# Design review of a minibinder against an Xcc1710-like protein

The target was an Xcc1710-like domain-containing protein from Gammaproteobacteria.

Target sequence: MKLNIDSSSARYIINAYETGRITVNNQVYSQSLIVTSDQLINQWEPARVEQIDATHILYLVELNPEIILLGTGKTLQFPHPELISIAMQQGIGFEVMDTGSACRTYNILSAEDRNIAAALIML

Starting binder: MTAIELAREAFKEILSNASEKVRKQFEDSLNFRELFELLENDDPDEEEVERRIEYYAKIIEILQ

In silico complex, binder last:
């Protein structure tokens, strides 16, 4: 019998963040990205909160998370309320914070084995 | 009664009339807990409070 060690220890850890750069599992990323418990998607289209539209939110919803964490870059910027409502109508939590806070919150919640999707804008 | 006090009362009424599912979803939210603390502040930033109230009132309207 072979144990699936990857599924029991497979998660992404955000090691560091500074404006324009996030380090995940010791690799550096400089474009908007999505981190979940078992995926890293290193190309999320919005580079700024103003560029987020319903298609971008629906993409996150399709990952079927319990909670979406939106990291809005250096400073906190709330997207239009209609966008957040898309996720909330599906019973998915939606929390908005600057990207530094989002990275810290992701690490805390993922360590508790919560099903999180962190959508992180770099600037 | 001041404009901010009227806005707080209107928002509390909107929230109390929302469905239990909607209220519970907001009560479990980090962003909502931060708003609730701001609403109970004796010396608030009135513009920020009004902006946040309008934001969440719109979300509640959509979810209903």
């Amino acid at each position: 019998m072979k144990l699936n060690i990857d599924s029991s220890s497979a998660r992404y850890i955000i090691n560091a963040y500074e404006t324009g750069r996030i380090t995940v599992n010791n690799q550096v990323y400089s474009q908007s990205l999505i981190v979940t418990s078992d995926q890293l998607i290193n190309q999320w289209e919005p580079a700024r909160v103003e560029q987020i539209d319903a298609t971008h939110i629906l993409y996150l919803v399709e990952l079927n998370p319990e909670i979406i964490l939106l990291g809005t870059g250096k400073t906190l910027q709330f997207p239009h309320p209609e966008l957040i409502s898309i996720a909330m109508q599906q019973g998915i939590g939606f929390e908005v914070m600057d990207t530094g806070s989002a990275c810290r919150t992701y690490n805390i919640l993922s360590a508790e084995d919560r099903n999180i999707a962190a959508a992180l804008i770099m600037l | 009664m001041t404009a901010i006090e009227l806005a707080r009362e209107a928002f509390k009424e909107i929230l109390s009339n929302a469905s239990e599912k909607v209220r519970k979803q907001f009560e479990d939210s980090l962003n909502f807990r931060e708003l609730f603390e701001l609403l109970e502040n004796d010396d608030p930033d009135e513009e920020e409070v009004e902006r946040r109230i309008e934001y969440y009132a719109k979300i509640i309207e959509i979810l209903q």

Every structure and effect reported here came from a computed model of the interface, not from measurement.

## Helices 2 and 3 and the target strand

The predicted effect of F26A on binding was favorable. In binder helix 2, F26 had rested against target M88, whereas alanine made no lasting contact. Elsewhere, the backbone of binder I62 gained a hydrogen bond to target Q89, and binder N31 lost contact with target F78. Removing the ring may have let the binder settle differently. This mutant became the current lead.

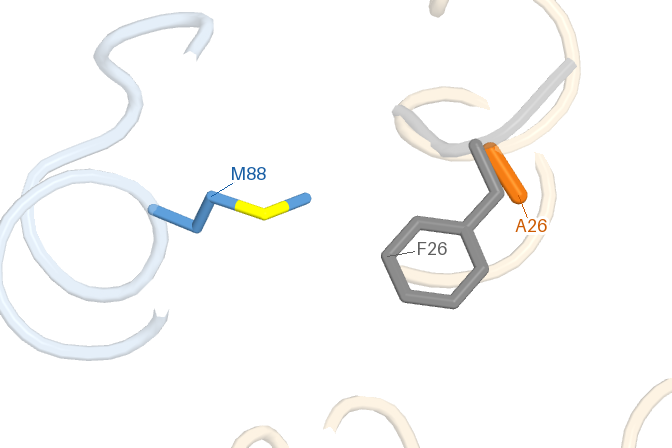
F26A beside target M88, with the old side chain in gray, the new one in orange and the target in blue. Each close-up shows one of several predicted models, with close polar atoms joined by dashes; the text follows the consensus of the predictions, so the two can differ.

The N31T mutant was predicted to bind far less tightly than the current lead. N31, in binder helix 3, lay against target E95 and formed hydrogen bonds to it and to the backbone of target V96. Threonine kept those bonds and traded the packing for another bond to E95. Its shorter, branched side chain may fit poorly against this strand.

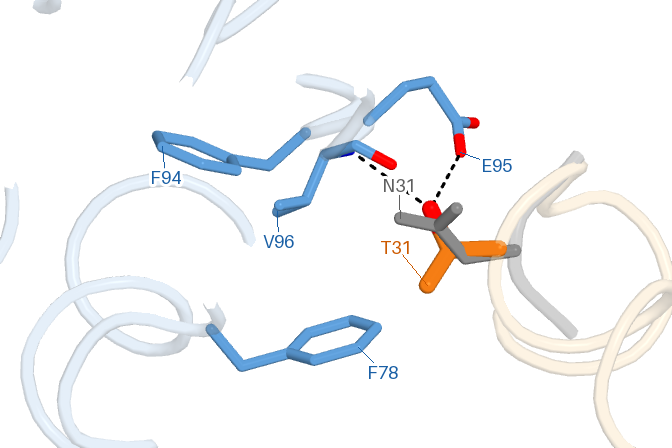
N31T with target F78, F94, E95 and V96.

According to the model, L30F/L63I likely had no effect on binding. In helix 3, F30 kept leucine's contacts with target E95 and also reached target T105 and L109. In helix 4, I63 touched target S85, M88 and Q89, as leucine had. The wider contact brought no net benefit, and neither mutation was kept.

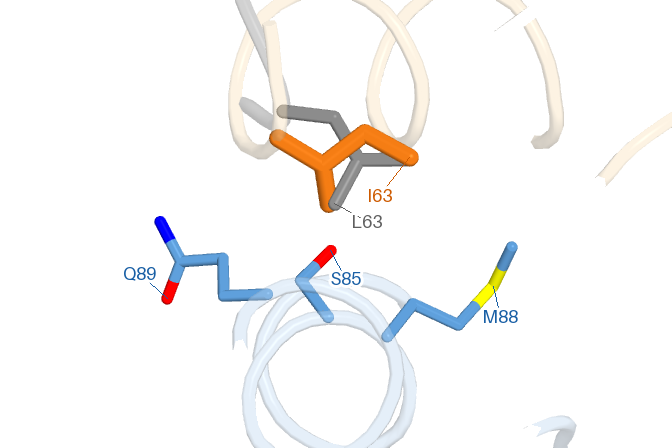
L63I with target S85, M88 and Q89.

Between the current lead and L30I/R51M, the better predicted binder was the mutant. I30 preserved the backbone hydrogen bond and packing with target E95. In helix 4, R51 had made no persistent contact, while methionine lay against target F78. A flexible nonpolar chain suits an aromatic ring and could explain the gain, although neither mutation was tested alone. Both joined F26A in the current lead.

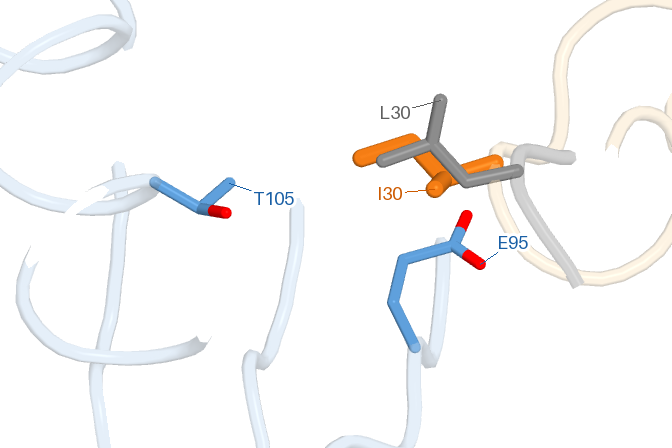
L30I with target E95 and T105.

## Helix 4 and the neighboring strand contacts

Mutant R52Y/K58R behaved in the model as a compromised binder. Both positions lie in helix 4. Tyrosine touched target F78 as R52 had, but binder M51 lost its contact with that ring. R58 retained lysine's packing against target P81 and added a salt bridge to target E82, which was not enough to make the pair useful.

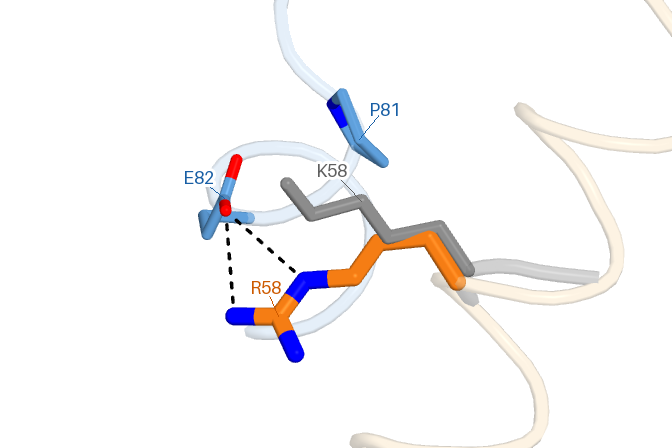
K58R with target P81 and E82.

N31T/K58R: a far worse predicted binder. R58 again paired with target E82. T31 stayed against target E95 and V96 and gained a hydrogen bond to E95, but lacked asparagine's bond to the V96 backbone. The earlier N31T result made threonine the likelier cause.

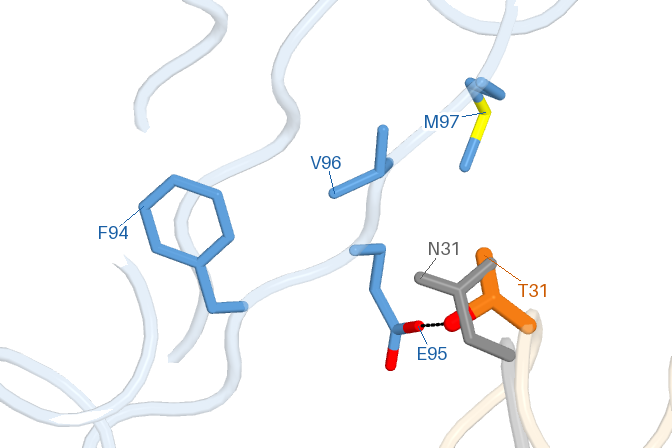
N31T with target F94, E95, V96 and M97.

The computed effect of N31T alone on the current lead was strongly detrimental. Threonine again exchanged the bond to the target V96 backbone for one to target E95, so the damage did not require K58R. Since the first N31T mutant had kept the V96 bond and still fared badly, losing it could not be the whole explanation.

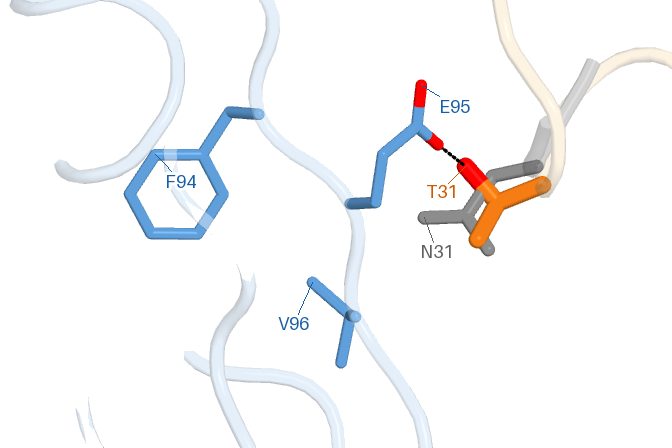
N31T with target F94, E95 and V96.

The N31T/I59L mutant was expected to bind much less tightly than the current lead. T31 retained only hydrogen bonds to target E95. In helix 4, L59 added target I84 and S85 to isoleucine's contacts with P81 and M88. Nearby contacts shifted, with binder Y55 losing its packing against target P79 and binder L63 moving from target Q89 to S85. The known cost of N31T obscured any effect of leucine.

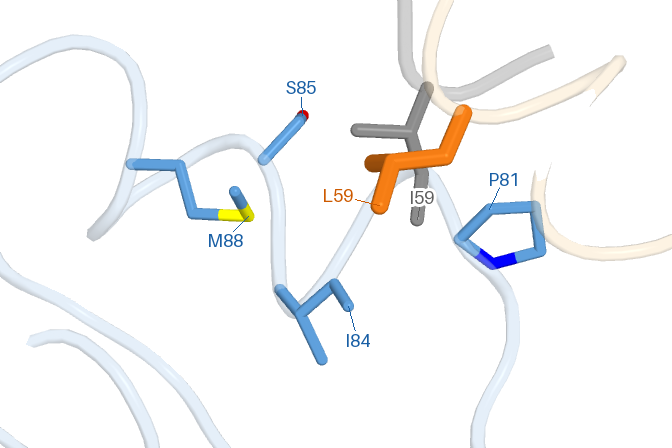
I59L with target P81, I84, S85 and M88.

## Around the target helix from P81 to Q89

The model suggested that F11L/Q25R greatly diminished binding. Position 11, in binder helix 1, had no regular target contact with either side chain. In helix 2, R25 kept glutamine's hydrogen bond to the target M88 backbone and added packing against target M88 and G91. These contacts did not explain the loss, though shrinking F11 might have disturbed the binder's own fold.

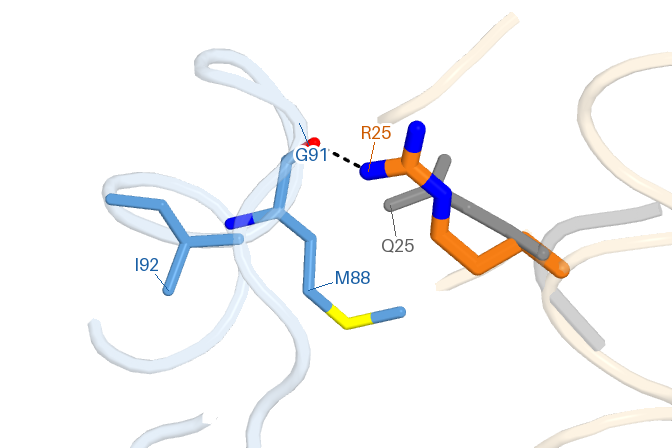
Q25R with target M88, G91 and I92.

Of the current lead and the K58R mutant, neither was the better predicted binder. Arginine stayed against target P81 and again formed the salt bridge to target E82. Surface charge pairs often gain little because both partners must give up water, which may have applied here. K58 was retained.

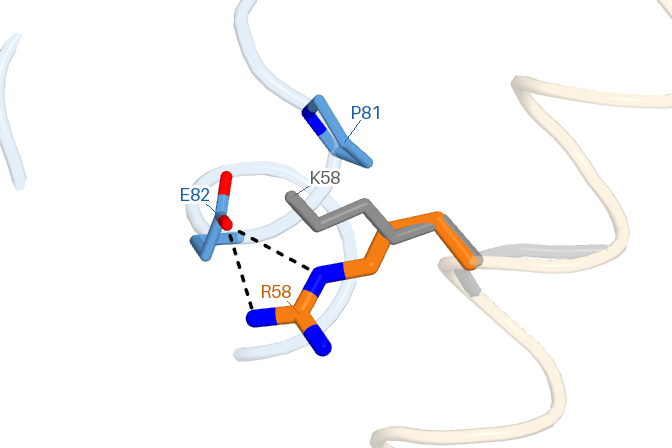
K58R with target P81 and E82.

Mutant Q25R/I59L was modelled as a weaker binder. R25 kept the bond to the target M88 backbone and also leaned on that residue. L59 added target S85 to its contacts with P81 and M88, while binder I62 gained target P81 and binder L63 again traded target Q89 for S85. This pairing could not show which mutation was responsible.

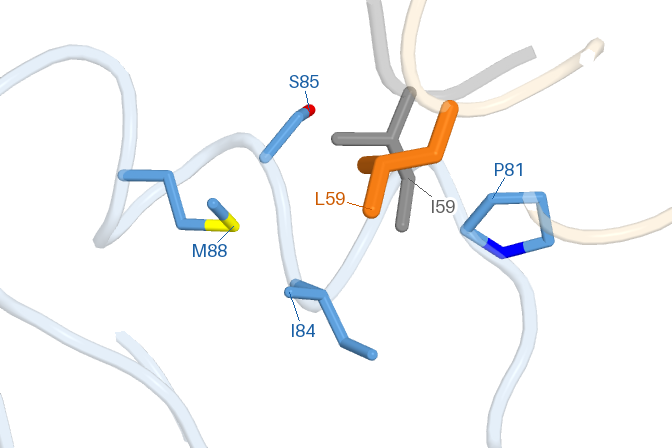
I59L with target P81, I84, S85 and M88.

S29R/I59H: a much worse binder by prediction. The binder's loop residue S29 had formed a hydrogen bond to target E95, and I59 had sat against target P81 and M88. The mutant could not be placed reliably on the target, so its contacts were unknown. A bulky arginine at the strand or a polar histidine on the nonpolar patch could each have been disruptive.

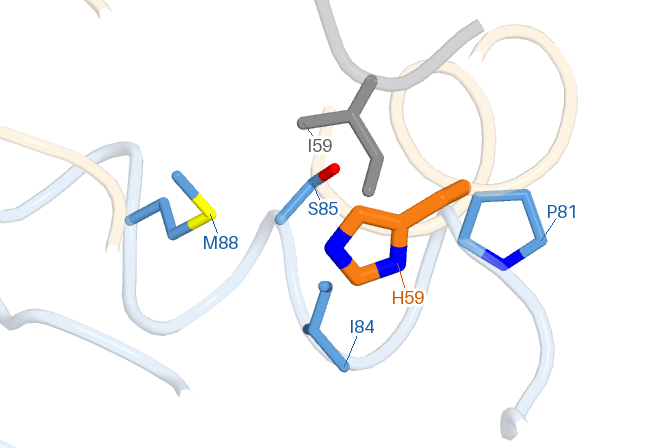
I59H, laid onto the earlier design's pose, with target P81, I84, S85 and M88.

## The F78 loop and the rim of the interface

The effect of R52Y on predicted binding was detrimental. Tyrosine replaced arginine against target F78, and binder M51 again lost its contact there. With K58R neutral alone, this pointed to R52Y as the liability in their earlier pairing. A rigid ring may fit beside F78 less well than arginine's flexible chain.

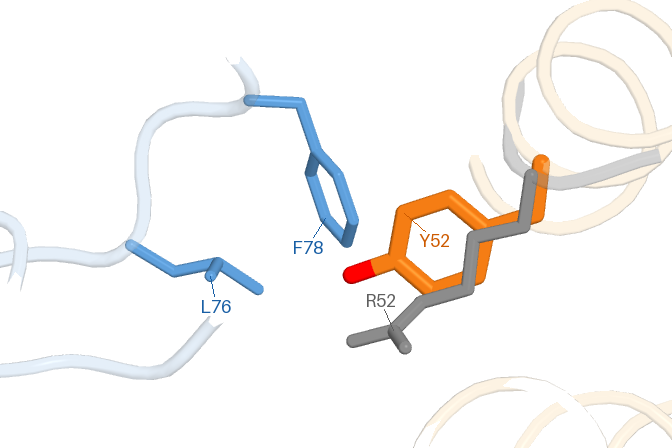
R52Y with target L76 and F78.

The Q25R mutant was computed to bind less tightly than the current lead. Arginine preserved the bond to the target M88 backbone and added contact with target M88 and G91, so its length or charge may simply suit this site less well than glutamine does. The loss resembled that of Q25R/I59L and was milder than that of F11L/Q25R, suggesting that I59L had mattered little while F11L had added harm.

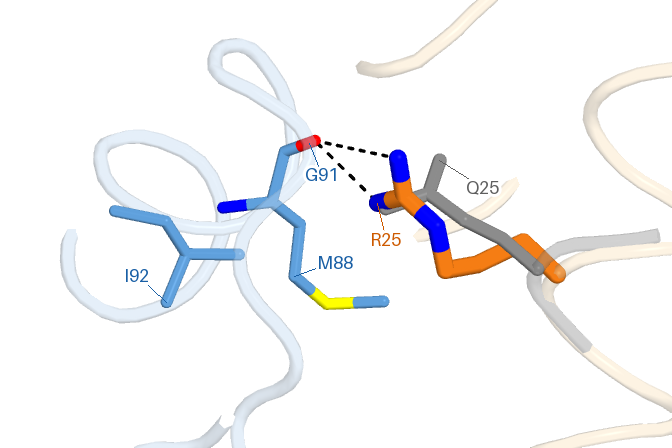
Q25R with target M88, G91 and I92.

Judging by the model, E48I likely left binding unchanged, and it was not kept. Neither side chain at this helix 4 position engaged the target consistently. Binder M51 lost its contact with target F78 without evident cost, which cast doubt on that contact as the sole reason for either the R52Y loss or the L30I/R51M gain.

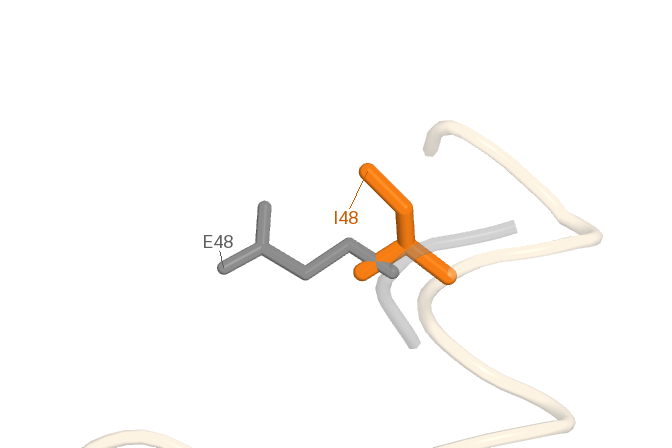
E48I, with no target residue close enough to be drawn.

## Along helices 3 and 4

Between the current lead and N31T/F36K, the predicted better binder was the current lead by a wide margin. T31 once more bonded to target E95 in place of the target V96 backbone. Position 36, in helix 3, had no stable target contact before or after, and binder I62 gained contact with target P81. N31T was probably sufficient for the loss, leaving F36K unresolved.

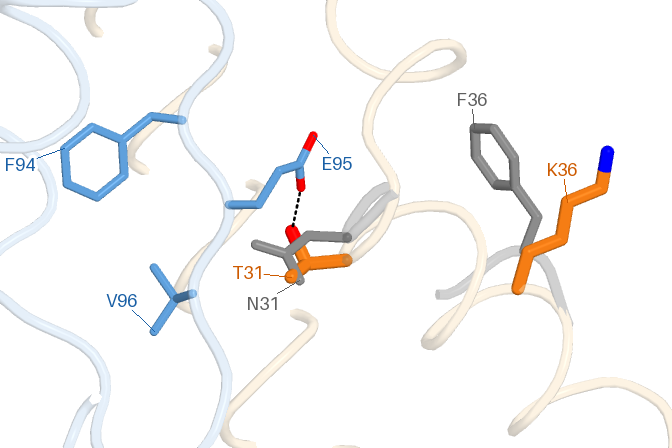
N31T/F36K with target F94, E95 and V96.

Mutant R52Y/I60V behaved as a poorer binder in the prediction. Y52 touched target F78 while binder M51 lost that contact, as before. In helix 4, neither I60 nor V60 held a target contact. The result resembled R52Y alone, with no sign of rescue by valine.

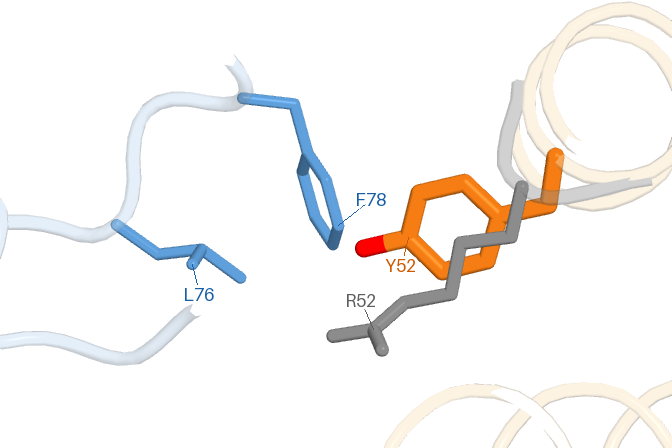
R52Y with target L76 and F78.

K58W: a worse predicted binder. Tryptophan kept the contact with target P81 and extended it to target H80. Since arginine had been tolerated, this position may prefer a flexible, positively charged chain near target E82 to a large aromatic ring.

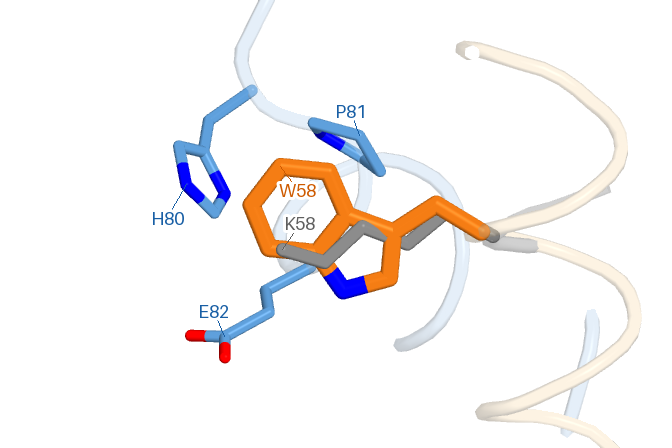
K58W with target H80, P81 and E82.

## The whole interface

The best design was F26A/L30I/R51M, which had a confidently modelled interface and was predicted to bind far better than the starting binder.

Final binder: MTAIELAREAFKEILSNASEKVRKQAEDSINFRELFELLENDDPDEEEVEMRIEYYAKIIEILQ

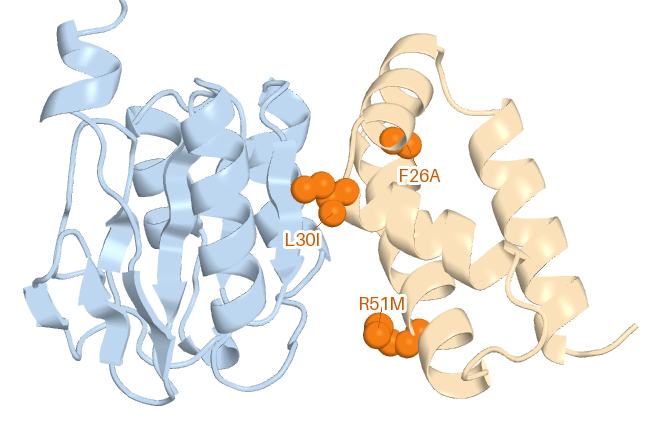
The final complex, with the target in pale blue, the binder in pale orange and the side chains changed by F26A/L30I/R51M as orange spheres.

The predictions favored a binder that combined hydrogen bonds along the target strand with largely nonpolar packing on the adjacent helix and loop. Binder S29, I30 and N31 bonded to target E95, N31 also to the target V96 backbone, and Q25 to the target M88 backbone. In binder helix 4, M51, R52, Y55 and Y56 gathered around target F78, with Y55 also bonding to the target P79 backbone. Binder K58, I59, I62 and L63 covered the target helix from P81 to Q89. Y55, Y56 and I62 were never varied, so their importance rested on contacts alone.

On the binder, the predictions favored asparagine at 31, glutamine at 25, a small residue at 26, isoleucine at 30 together with methionine at 51, and flexible, positively charged chains at 52 and 58. They argued most consistently against N31T, and also against Q25R (especially with F11L), R52Y, K58W and the S29R/I59H pair. Added contacts were a poor guide, as several larger side chains touched more of the target without improving predicted binding.